# Mutations in a nanobody designed against a Tissierellia SAM-dependent methyltransferase

The target was a SAM-dependent methyltransferase from Tissierellia, possibly a single domain of the protein.

Target sequence: MISLRLNEICNLVDKNSIVADIGTDHGIIPMMLSKNCISKKIIATDISKNSLEKLEKKLILNDNITNIETRVSDGLDCLDEFEVDTIIISGMGGILIKEILERNLNIAKSANYLILSPNNSLDVLRKILYENNFFIEKEKDVFENQKYYQILKVKRGKDFYKNEYEYLYGKLLIKNKSENLKLFLENEIKKYESILEKINIESKDNERILELNGLIDEIRGILSEF

Starting nanobody, numbered sequentially along the chain: QVQLQESGGGLVQPGGSLRLSCAASGRAGSINNASWFRQAPGKEREFVATAIFSRRRTFYADSVQGRFTVSRDNAKNTVYLQMNSLKPEDTAVYYCAIDLEGDYGGDYGYWGQGTQVTVSS

A model of the two together, with the target as the first chain:
Amino acid sequence: MISLRLNEICNLVDKNSIVADIGTDHGIIPMMLSKNCISKKIIATDISKNSLEKLEKKLILNDNITNIETRVSDGLDCLDEFEVDTIIISGMGGILIKEILERNLNIAKSANYLILSPNNSLDVLRKILYENNFFIEKEKDVFENQKYYQILKVKRGKDFYKNEYEYLYGKLLIKNKSENLKLFLENEIKKYESILEKINIESKDNERILELNGLIDEIRGILSEF
Amino acid sequence: QVQLQESGGGLVQPGGSLRLSCAASGRAGSINNASWFRQAPGKEREFVATAIFSRRRTFYADSVQGRFTVSRDNAKNTVYLQMNSLKPEDTAVYYCAIDLEGDYGGDYGYWGQGTQVTVSS
């Protein structure tokens, strides 16, 4: 019944925190944080008034939930610096999350933690976090509804990356030998091999075949340490 | 189930342009990888382009490099092949193949029935 992805997001939230959930949609995360007595206060934001009205109706029906406030907002615009301890942004593409953070970097940096779960473009997101002196403290991944998701717990600090693939796959997920990441990488090899088969791999000097084999070799190198 | 519909083919003069579309329907999901192939009469099917969207890498056959561009629109579950500076040698039936994020089990991918491109004076 409860999403694995959303459950892992909530598990990363510190007890007694003041939380903003950005793009809350129907308010599932705020309701989970309140019902499980995790957060002291939750600010549920969405650009869609209609989505927030659905949450507001749920709150009326659950009069024992008193710590959720709704705000119509684009990204972080409705927050003040230091207003919240934790900012959650999930269910958006990595480029959109990057834009939200960049537009209000002072607000993003004022929180103790960011909890980020992009739908795509993980490398873009990790690069902007690195460039703006954010440090990824924890990484989690889940497989749900035929898709692999990653979840990042982020604080201010200096991070370090050795290889470009760490931005895409997550150096903590690699270090911890995540089973989900292993399965994801094995599947990516199968997809690349299928593409090569269709390209007619017999042309050894084809630059395109070399590039695809390079991607496969990179992933095999990562997997050899699992 | 996922169904592919290729479109945008037609008759064009040398030097002209066409944009082919490959629309996926039936299943919600992001297109993960896409390839374009073509087959001229009496010839084997040949590679045109592949996009690996998660890596932002696109590969083109030498014969189309610089003239063709692959792109996607995730909101429409559609991949495009923009073909510029078309030559008579580009005349073929064009096919797309895709896989979707979350497809596990080794099927690359879904294939359309093809769309005819004819470059002729």
């Amino acid at each position: 019944m409860i999403s694995l992805r959303l459950n892992e997001i909530c598990n990363l939230v510190d007890k007694n925190s003041i939380v903003a959930d950005i793009g809350t949609d129907h308010g599932i995360i705020p309701m989970m944080l309140s019902k499980n007595c995790i957060s002291k206060k939750i600010i549920a934001t969405d650009i869609s008034k209609n989505s927030l009205e659905k949450l507001e109706k749920k709150l009326i029906l659950n009069d024992n939930i008193t710590n959720i406030e709704t705000r119509v907002s684009d990204g972080l615009d409705c927050l003040d610096e230091f207003e919240v301890d934790t900012i959650i942004i999930s269910g958006m593409g990595g480029i959109l999350i990057k834009e939200i953070l960049e537009r209000n970097l002072n607000i993003a940096k004022s929180a103790n933690y960011l909890i980020l779960s992009p739908n795509n473009s993980l490398d873009v997101l990790r690069k902007i976090l690195y460039e703006n002196n954010f440090f990824i403290e924890k990484e989690k991944d889940v497989f749900e509804n035929q898709k692999y998701y990653q979840i990042l717990k982020v604080k201010r600090g200096k991070d370090f990356y050795k290889n470009e693939y760490e931005y895409l796959y997550g150096k903590l997920l690699i270090k911890n030998k995540s089973e989900n990441l292993k399965l994801f990488l094995e599947n990516e090899i199968k997809k690349y091999e299928s593409i090569l088969e269709k390209i007619n791999i017999e042309s050894k000097d084809n630059e395109r075949i070399l590039e695809l084999n390079g991607l496969i070799d990179e992933i095999r190198g990562i997997l050899s340490e699992f | 189930q996922v169904q592919l519909q290729e479109s945008g083919g037609g008759l064009v003069q040398p030097g002209g342009s066409l944009r082919l579309s490959c629309a996926a329907s039936g299943r919600a999901g992001s297109i993960n990888n896409a390839s374009w192939f073509r087959q001229a009469p009496g010839k084997e099917r040949e590679f045109v382009a592949t996009a690996i969207f998660s890596r932002r890498r696109t590969f083109y056959a030498d014969s189309v490099q610089g003239r063709f561009t692959v792109s996607r629109d995730n909101a429409k579950n559609t991949v495009y092949l923009q073909m510029n500076s078309l030559k008579p040698e580009d005349t073929a039936v064009y096919y797309c193949a895709i896989d979707l994020e979350g497809d596990y089990g080794g099927d690359y991918g879904y294939w359309g029935q093809g769309t005819q491109v004819t470059v002729s004076s």

All structures, and all gains, losses and neutral effects described here, were computed rather than measured.

1. The first variant combined N32P, I52E, R55K and D99E, and ranked far lower than the starting design, which remained the baseline. Originally, Asn32 had grazed the target, Ile52 had rested against target Tyr192, and Arg55 and Asp99 had formed salt bridges with target Glu218 and Lys191, respectively. The variant could not be placed reliably. A charge in place of the hydrophobic Ile52 may have been costly, but no mutation could be singled out.

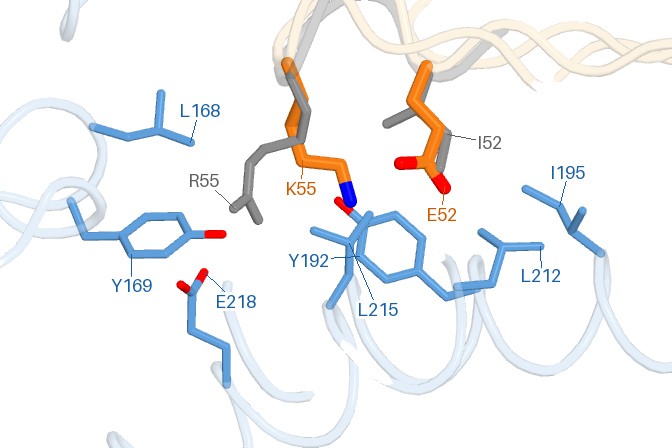
R55K and I52E laid onto the earlier pose near target Tyr169, Tyr192 and Glu218, with old side chains in gray, new ones in orange and target residues in blue. In every panel, a dashed line is a polar contact in that particular model; some don't hold up in repeat predictions, and the text doesn't count them.

2. R57F, in CDR2, gave a predicted gain and became the baseline. The arginine had only brushed target Leu215, whereas the phenylalanine lay against target Arg208, Glu211 and Leu212. A ring probably suited the leucine and the aliphatic stems of its charged neighbours. The pose also shifted, with binder Phe59 leaving target Glu211 and Leu212 and reaching Ile199, so the benefit may not have been purely local.

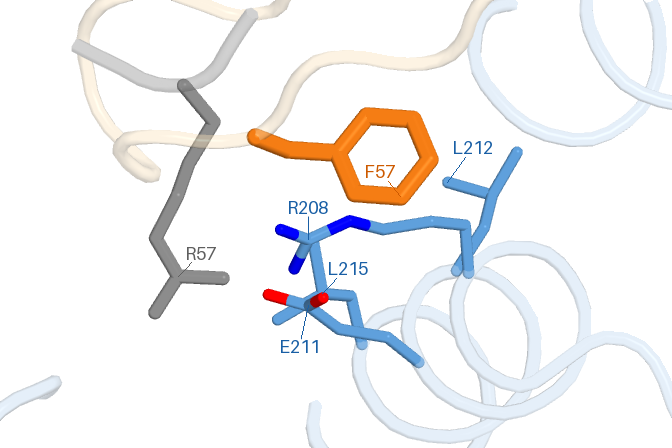
R57F with target Arg208, Glu211, Leu212 and Leu215.

3. Together, F59M, D103H, Y104V and G109A were predicted to stabilize the complex, and all were carried forward. Met59 kept the phenylalanine's contacts with target Ile199, Arg208 and Ile209 and added Asp205. In CDR3, His103 replaced a salt bridge to target Lys147 with packing against it. Val104 exchanged target Leu183 for Tyr148, while retaining contact with Phe143 and a backbone hydrogen bond to Gln146. Position 109 stayed off the interface, and the bridge from binder Asp99 to target Lys191 disappeared. Better packing may have outweighed the lost charge pairs, although the contributions could not be separated.

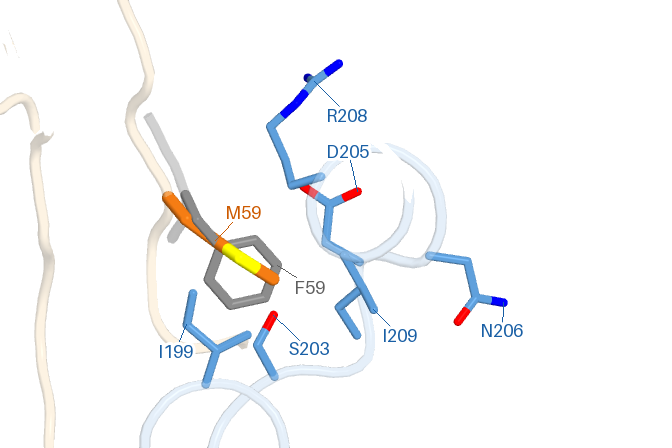
F59M with target Ile199, Asp205, Arg208 and Ile209.

4. I52M was predicted to be harmful and was discarded. Like the isoleucine, this CDR2 methionine met target Tyr192 and Ile195. It also reached Leu212, and binder Asp99 regained its salt bridge, so the contacts did not explain the loss. A compact, branched side chain may have fitted better than a flexible one.

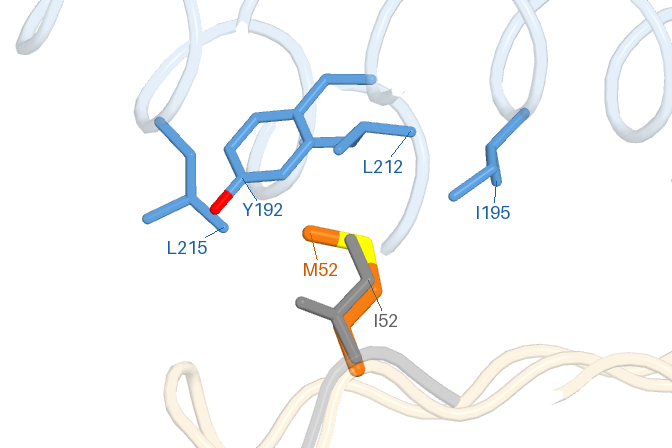
I52M with target Tyr192, Ile195, Leu212 and Leu215.

5. With N33I, in CDR1, the design ranked higher, and the mutation joined the baseline. Asn33 had by now only skimmed target Lys191 and Ile195, whereas Ile33 settled against both. The helical surface formed by an isoleucine and a lysine's hydrocarbon stem presumably favored a nonpolar partner over an amide.

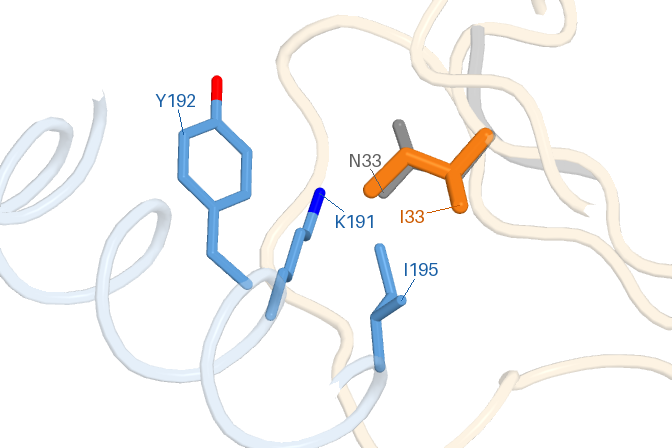
N33I with target Lys191, Tyr192 and Ile195.

6. M59L was predicted to be harmless but brought no advantage, so Met59 stayed. The leucine held on to target Ile199 and Arg208 but missed Ile209, and binder Ser54 lost contact with target Leu168. This CDR2 site apparently accepted either hydrophobic side chain.

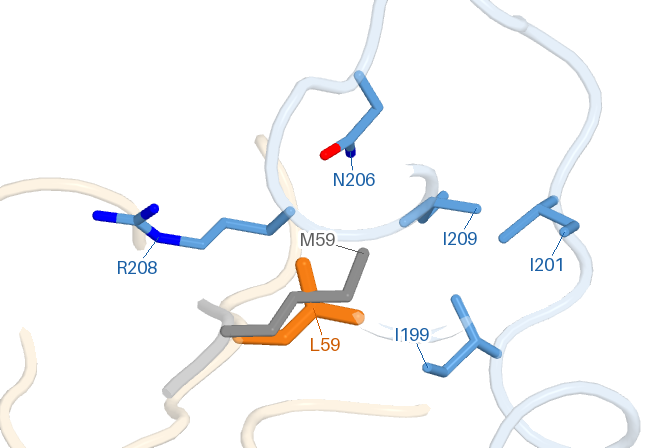
M59L with target Ile199, Arg208 and Ile209.

7. The combination of T50V, R55F, R56K and G102S produced a predicted loss and was dropped. Val50 added target Ile199 to the threonine's contact with Ile195, Ser102 gained a hydrogen bond to the backbone of target Tyr148, and neither Arg56 nor Lys56 engaged the target consistently. Phe55 lay against target Leu168, Tyr192 and Leu215, but gave up the arginine's hydrogen bond to Tyr169 and salt bridge to Glu218. That exchange was a plausible cause, though binder Ile33, Ser54 and His103 also lost contacts.

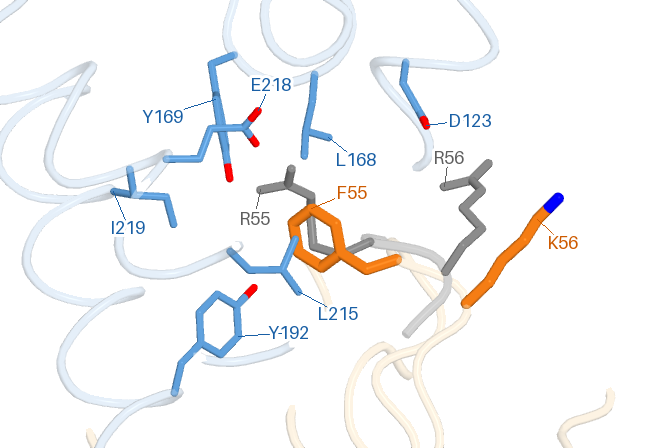
R55F and R56K with target Asp123, Leu168, Tyr169, Tyr192, Leu215 and Glu218.

8. Y108D, in CDR3, left the ranking essentially unchanged and was not adopted. Tyr108 had covered target Ile195 and Lys198, while the aspartate found no lasting partner, even in that oppositely charged lysine. Binder Val104 also lost contact with target Tyr148. The tyrosine's packing seemed to contribute little.

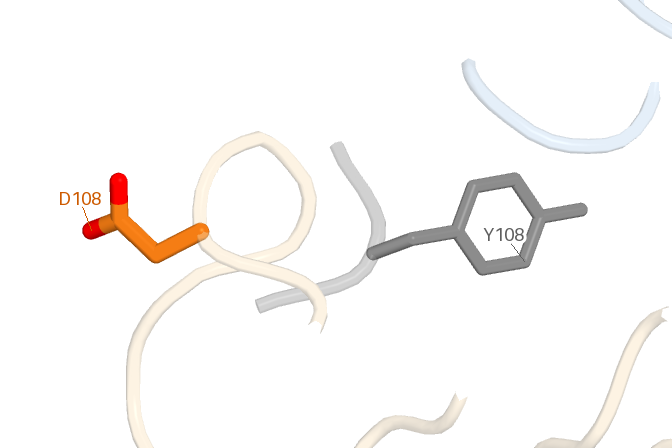
Y108D with the old binder laid onto the new pose and no target residue close enough to be drawn.

9. Y108G was likewise predicted to be neutral, and the baseline kept its tyrosine. Removing the side chain abolished its contacts with target Ile195 and Lys198 without apparent cost, perhaps because other binder residues still engaged both.

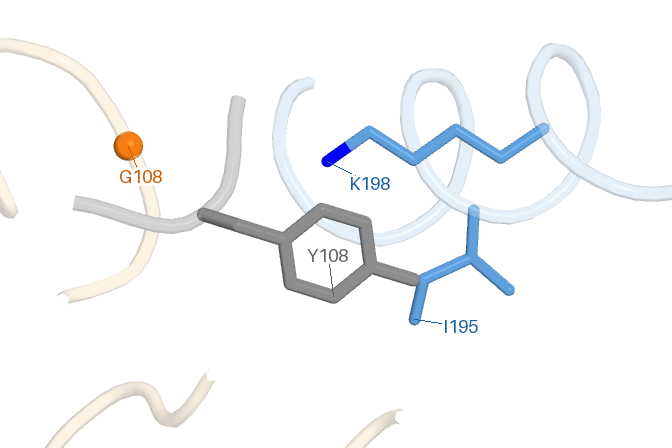
Y108G with target Ile195 and Lys198.

10. R55Y was predicted to destabilize the complex, so Arg55 was retained in CDR2. The tyrosine preserved the hydrogen bond to target Tyr169 and the contact with Leu215, and added packing against Leu168 and Tyr192. However, it could not form the salt bridge to Glu218, and binder Ser54 lost target Leu168. The extra aromatic surface seemed a poor substitute for the charge pair.

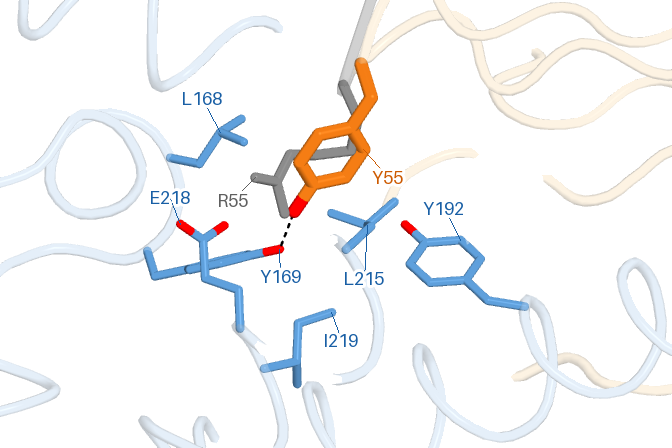
R55Y with target Leu168, Tyr169, Tyr192, Leu215 and Glu218.

11. F57G, G102E, V104W and D107N together caused a large predicted loss and were rejected. No dependable binding arrangement emerged. In the baseline, Phe57 had covered target Leu212 and its neighbours, Gly102 and Val104 had made backbone hydrogen bonds with target Tyr148 and Gln146, and Asp107 had bonded to target Ser194 and Lys198. Removing the ring, crowding the backbone pairing or neutralizing the aspartate could each have contributed.

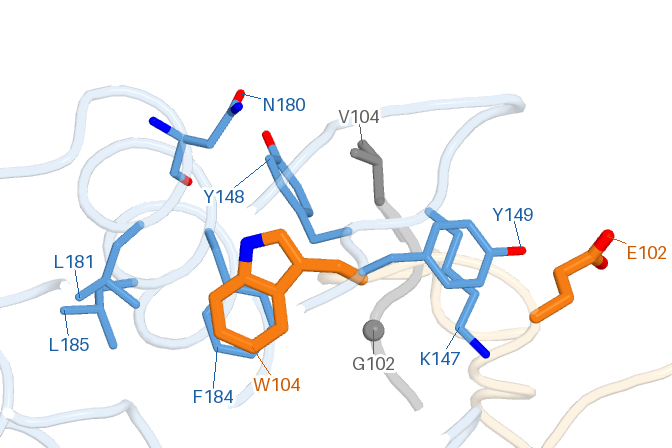
V104W and G102E laid onto the earlier pose near target Lys147, Tyr148, Tyr149 and Phe184.

12. The R55N variant ranked lower than the baseline and was set aside. The shorter, neutral asparagine still touched target Leu215 and made a hydrogen bond to Tyr192, but engaged neither Tyr169 nor Glu218. As with tyrosine, the missing salt bridge suggested that this site needed a long, positively charged side chain.

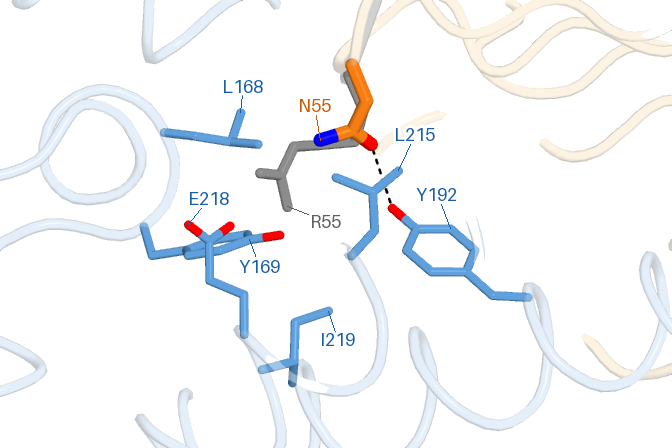
R55N with target Tyr169, Tyr192, Leu215 and Glu218.

13. G106S brought neither a predicted gain nor a loss, and the glycine was kept. This CDR3 residue had made only glancing contact with target Lys191, and the serine made none that persisted, consistent with a position at the margin of the interface.

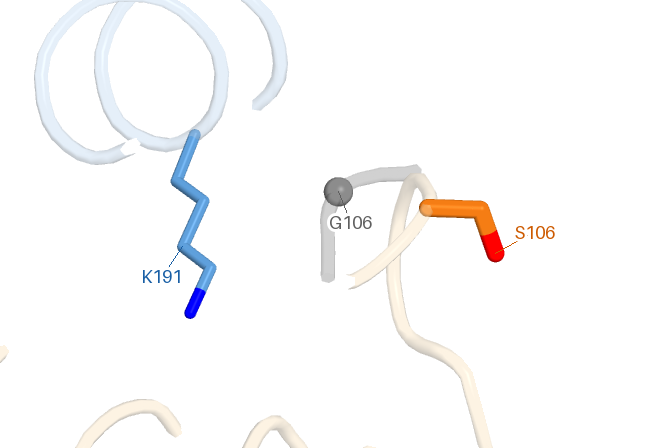
G106S with target Lys191.

14. R56N, in CDR2, ranked level with the baseline and was not taken forward. Although Arg56 had formed a salt bridge with target Asp123 in the starting design, it no longer had a regular partner, and the asparagine merely grazed target Glu211. There was probably little to lose here.

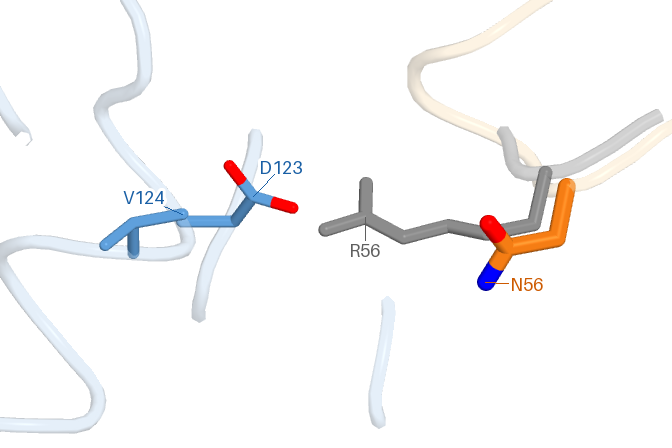
R56N with target Asp123 and Val124.

15. Y108I was predicted to make no appreciable difference, leaving the baseline intact. Despite being hydrophobic, the isoleucine did not take over the tyrosine's contacts with target Ile195 and Lys198. Together with the aspartate and glycine variants, it indicated a tolerant position.

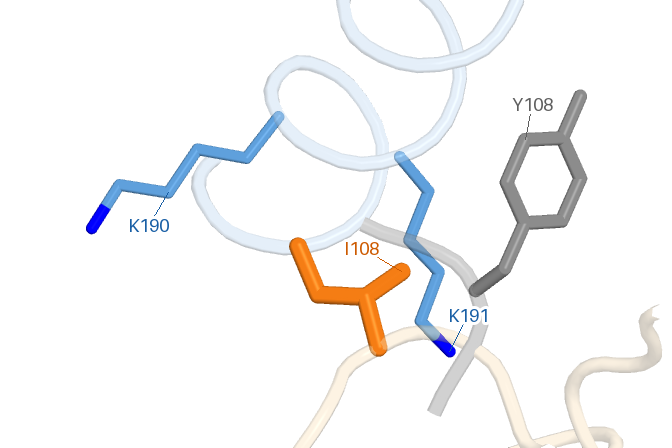
Y108I with the old binder laid onto the new pose, near target Lys190 and Lys191.

16. A variant carrying I33F, T50I, I52L and F57L was predicted to be very harmful and was discarded. Phe33, Ile50 and Leu57 met the same target residues as their predecessors, while Leu52 kept target Tyr192 but lost Ile195. Binder Ser54 also lost target Leu168, although Asp62 and Asp107 gained contacts. These modest changes did not account for so large a loss. Side-chain shape may have mattered as well as hydrophobicity, but the responsible mutations remained unidentified.

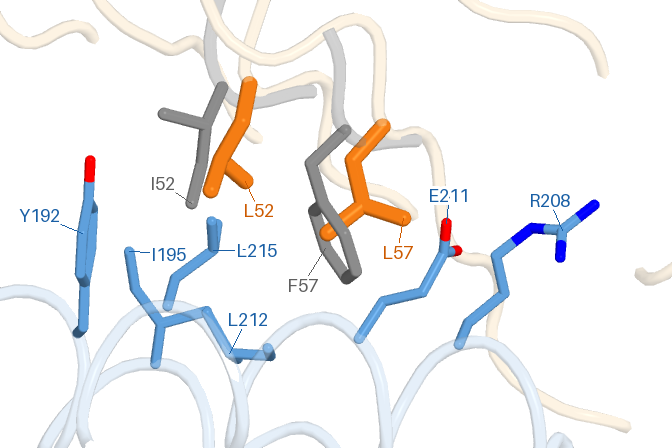
F57L and I52L with target Tyr192, Ile195, Arg208, Glu211, Leu212 and Leu215.

The best design was therefore variant 5, carrying N33I, R57F, F59M, D103H, Y104V and G109A. It ranked far higher than the starting nanobody, and its interface was predicted with confidence.

Final sequence: QVQLQESGGGLVQPGGSLRLSCAASGRAGSINIASWFRQAPGKEREFVATAIFSRRFTMYADSVQGRFTVSRDNAKNTVYLQMNSLKPEDTAVYYCAIDLEGHVGGDYAYWGQGTQVTVSS

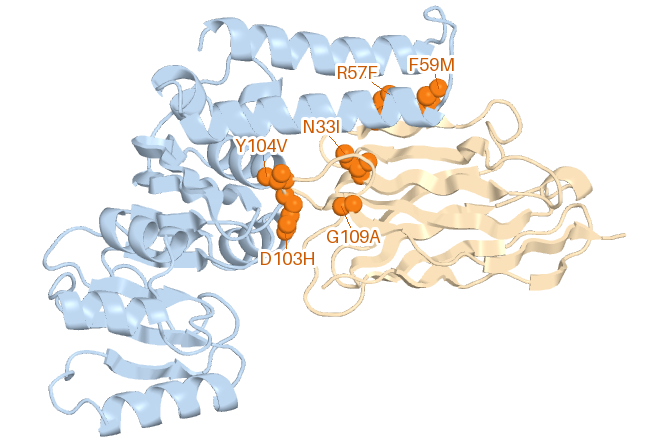
The final complex, with the target in pale blue, the binder in pale orange and side chains that differ from the start as orange spheres.

Overall, the predictions favored well-fitted hydrophobic side chains against the target's helices, anchored by a charge pair. The clearest support was for binder Ile33 against target Lys191 and Ile195, Ile52 against Tyr192 and Ile195, Phe57 against Arg208, Glu211 and Leu212, and Arg55 reaching Tyr169 and Glu218. Binder position 59 accepted methionine or leucine beside target Ile199. In CDR3, Gly102 and Val104 paired with the target backbone at Tyr148 and Gln146, and Asp107 met target Lys198, though none was tested alone. Binder positions 56, 106 and 108 tolerated the replacements tried. The predictions argued against neutral residues at binder position 55, methionine at 52, and changing several close-fitting residues at once, even when the replacements remained hydrophobic.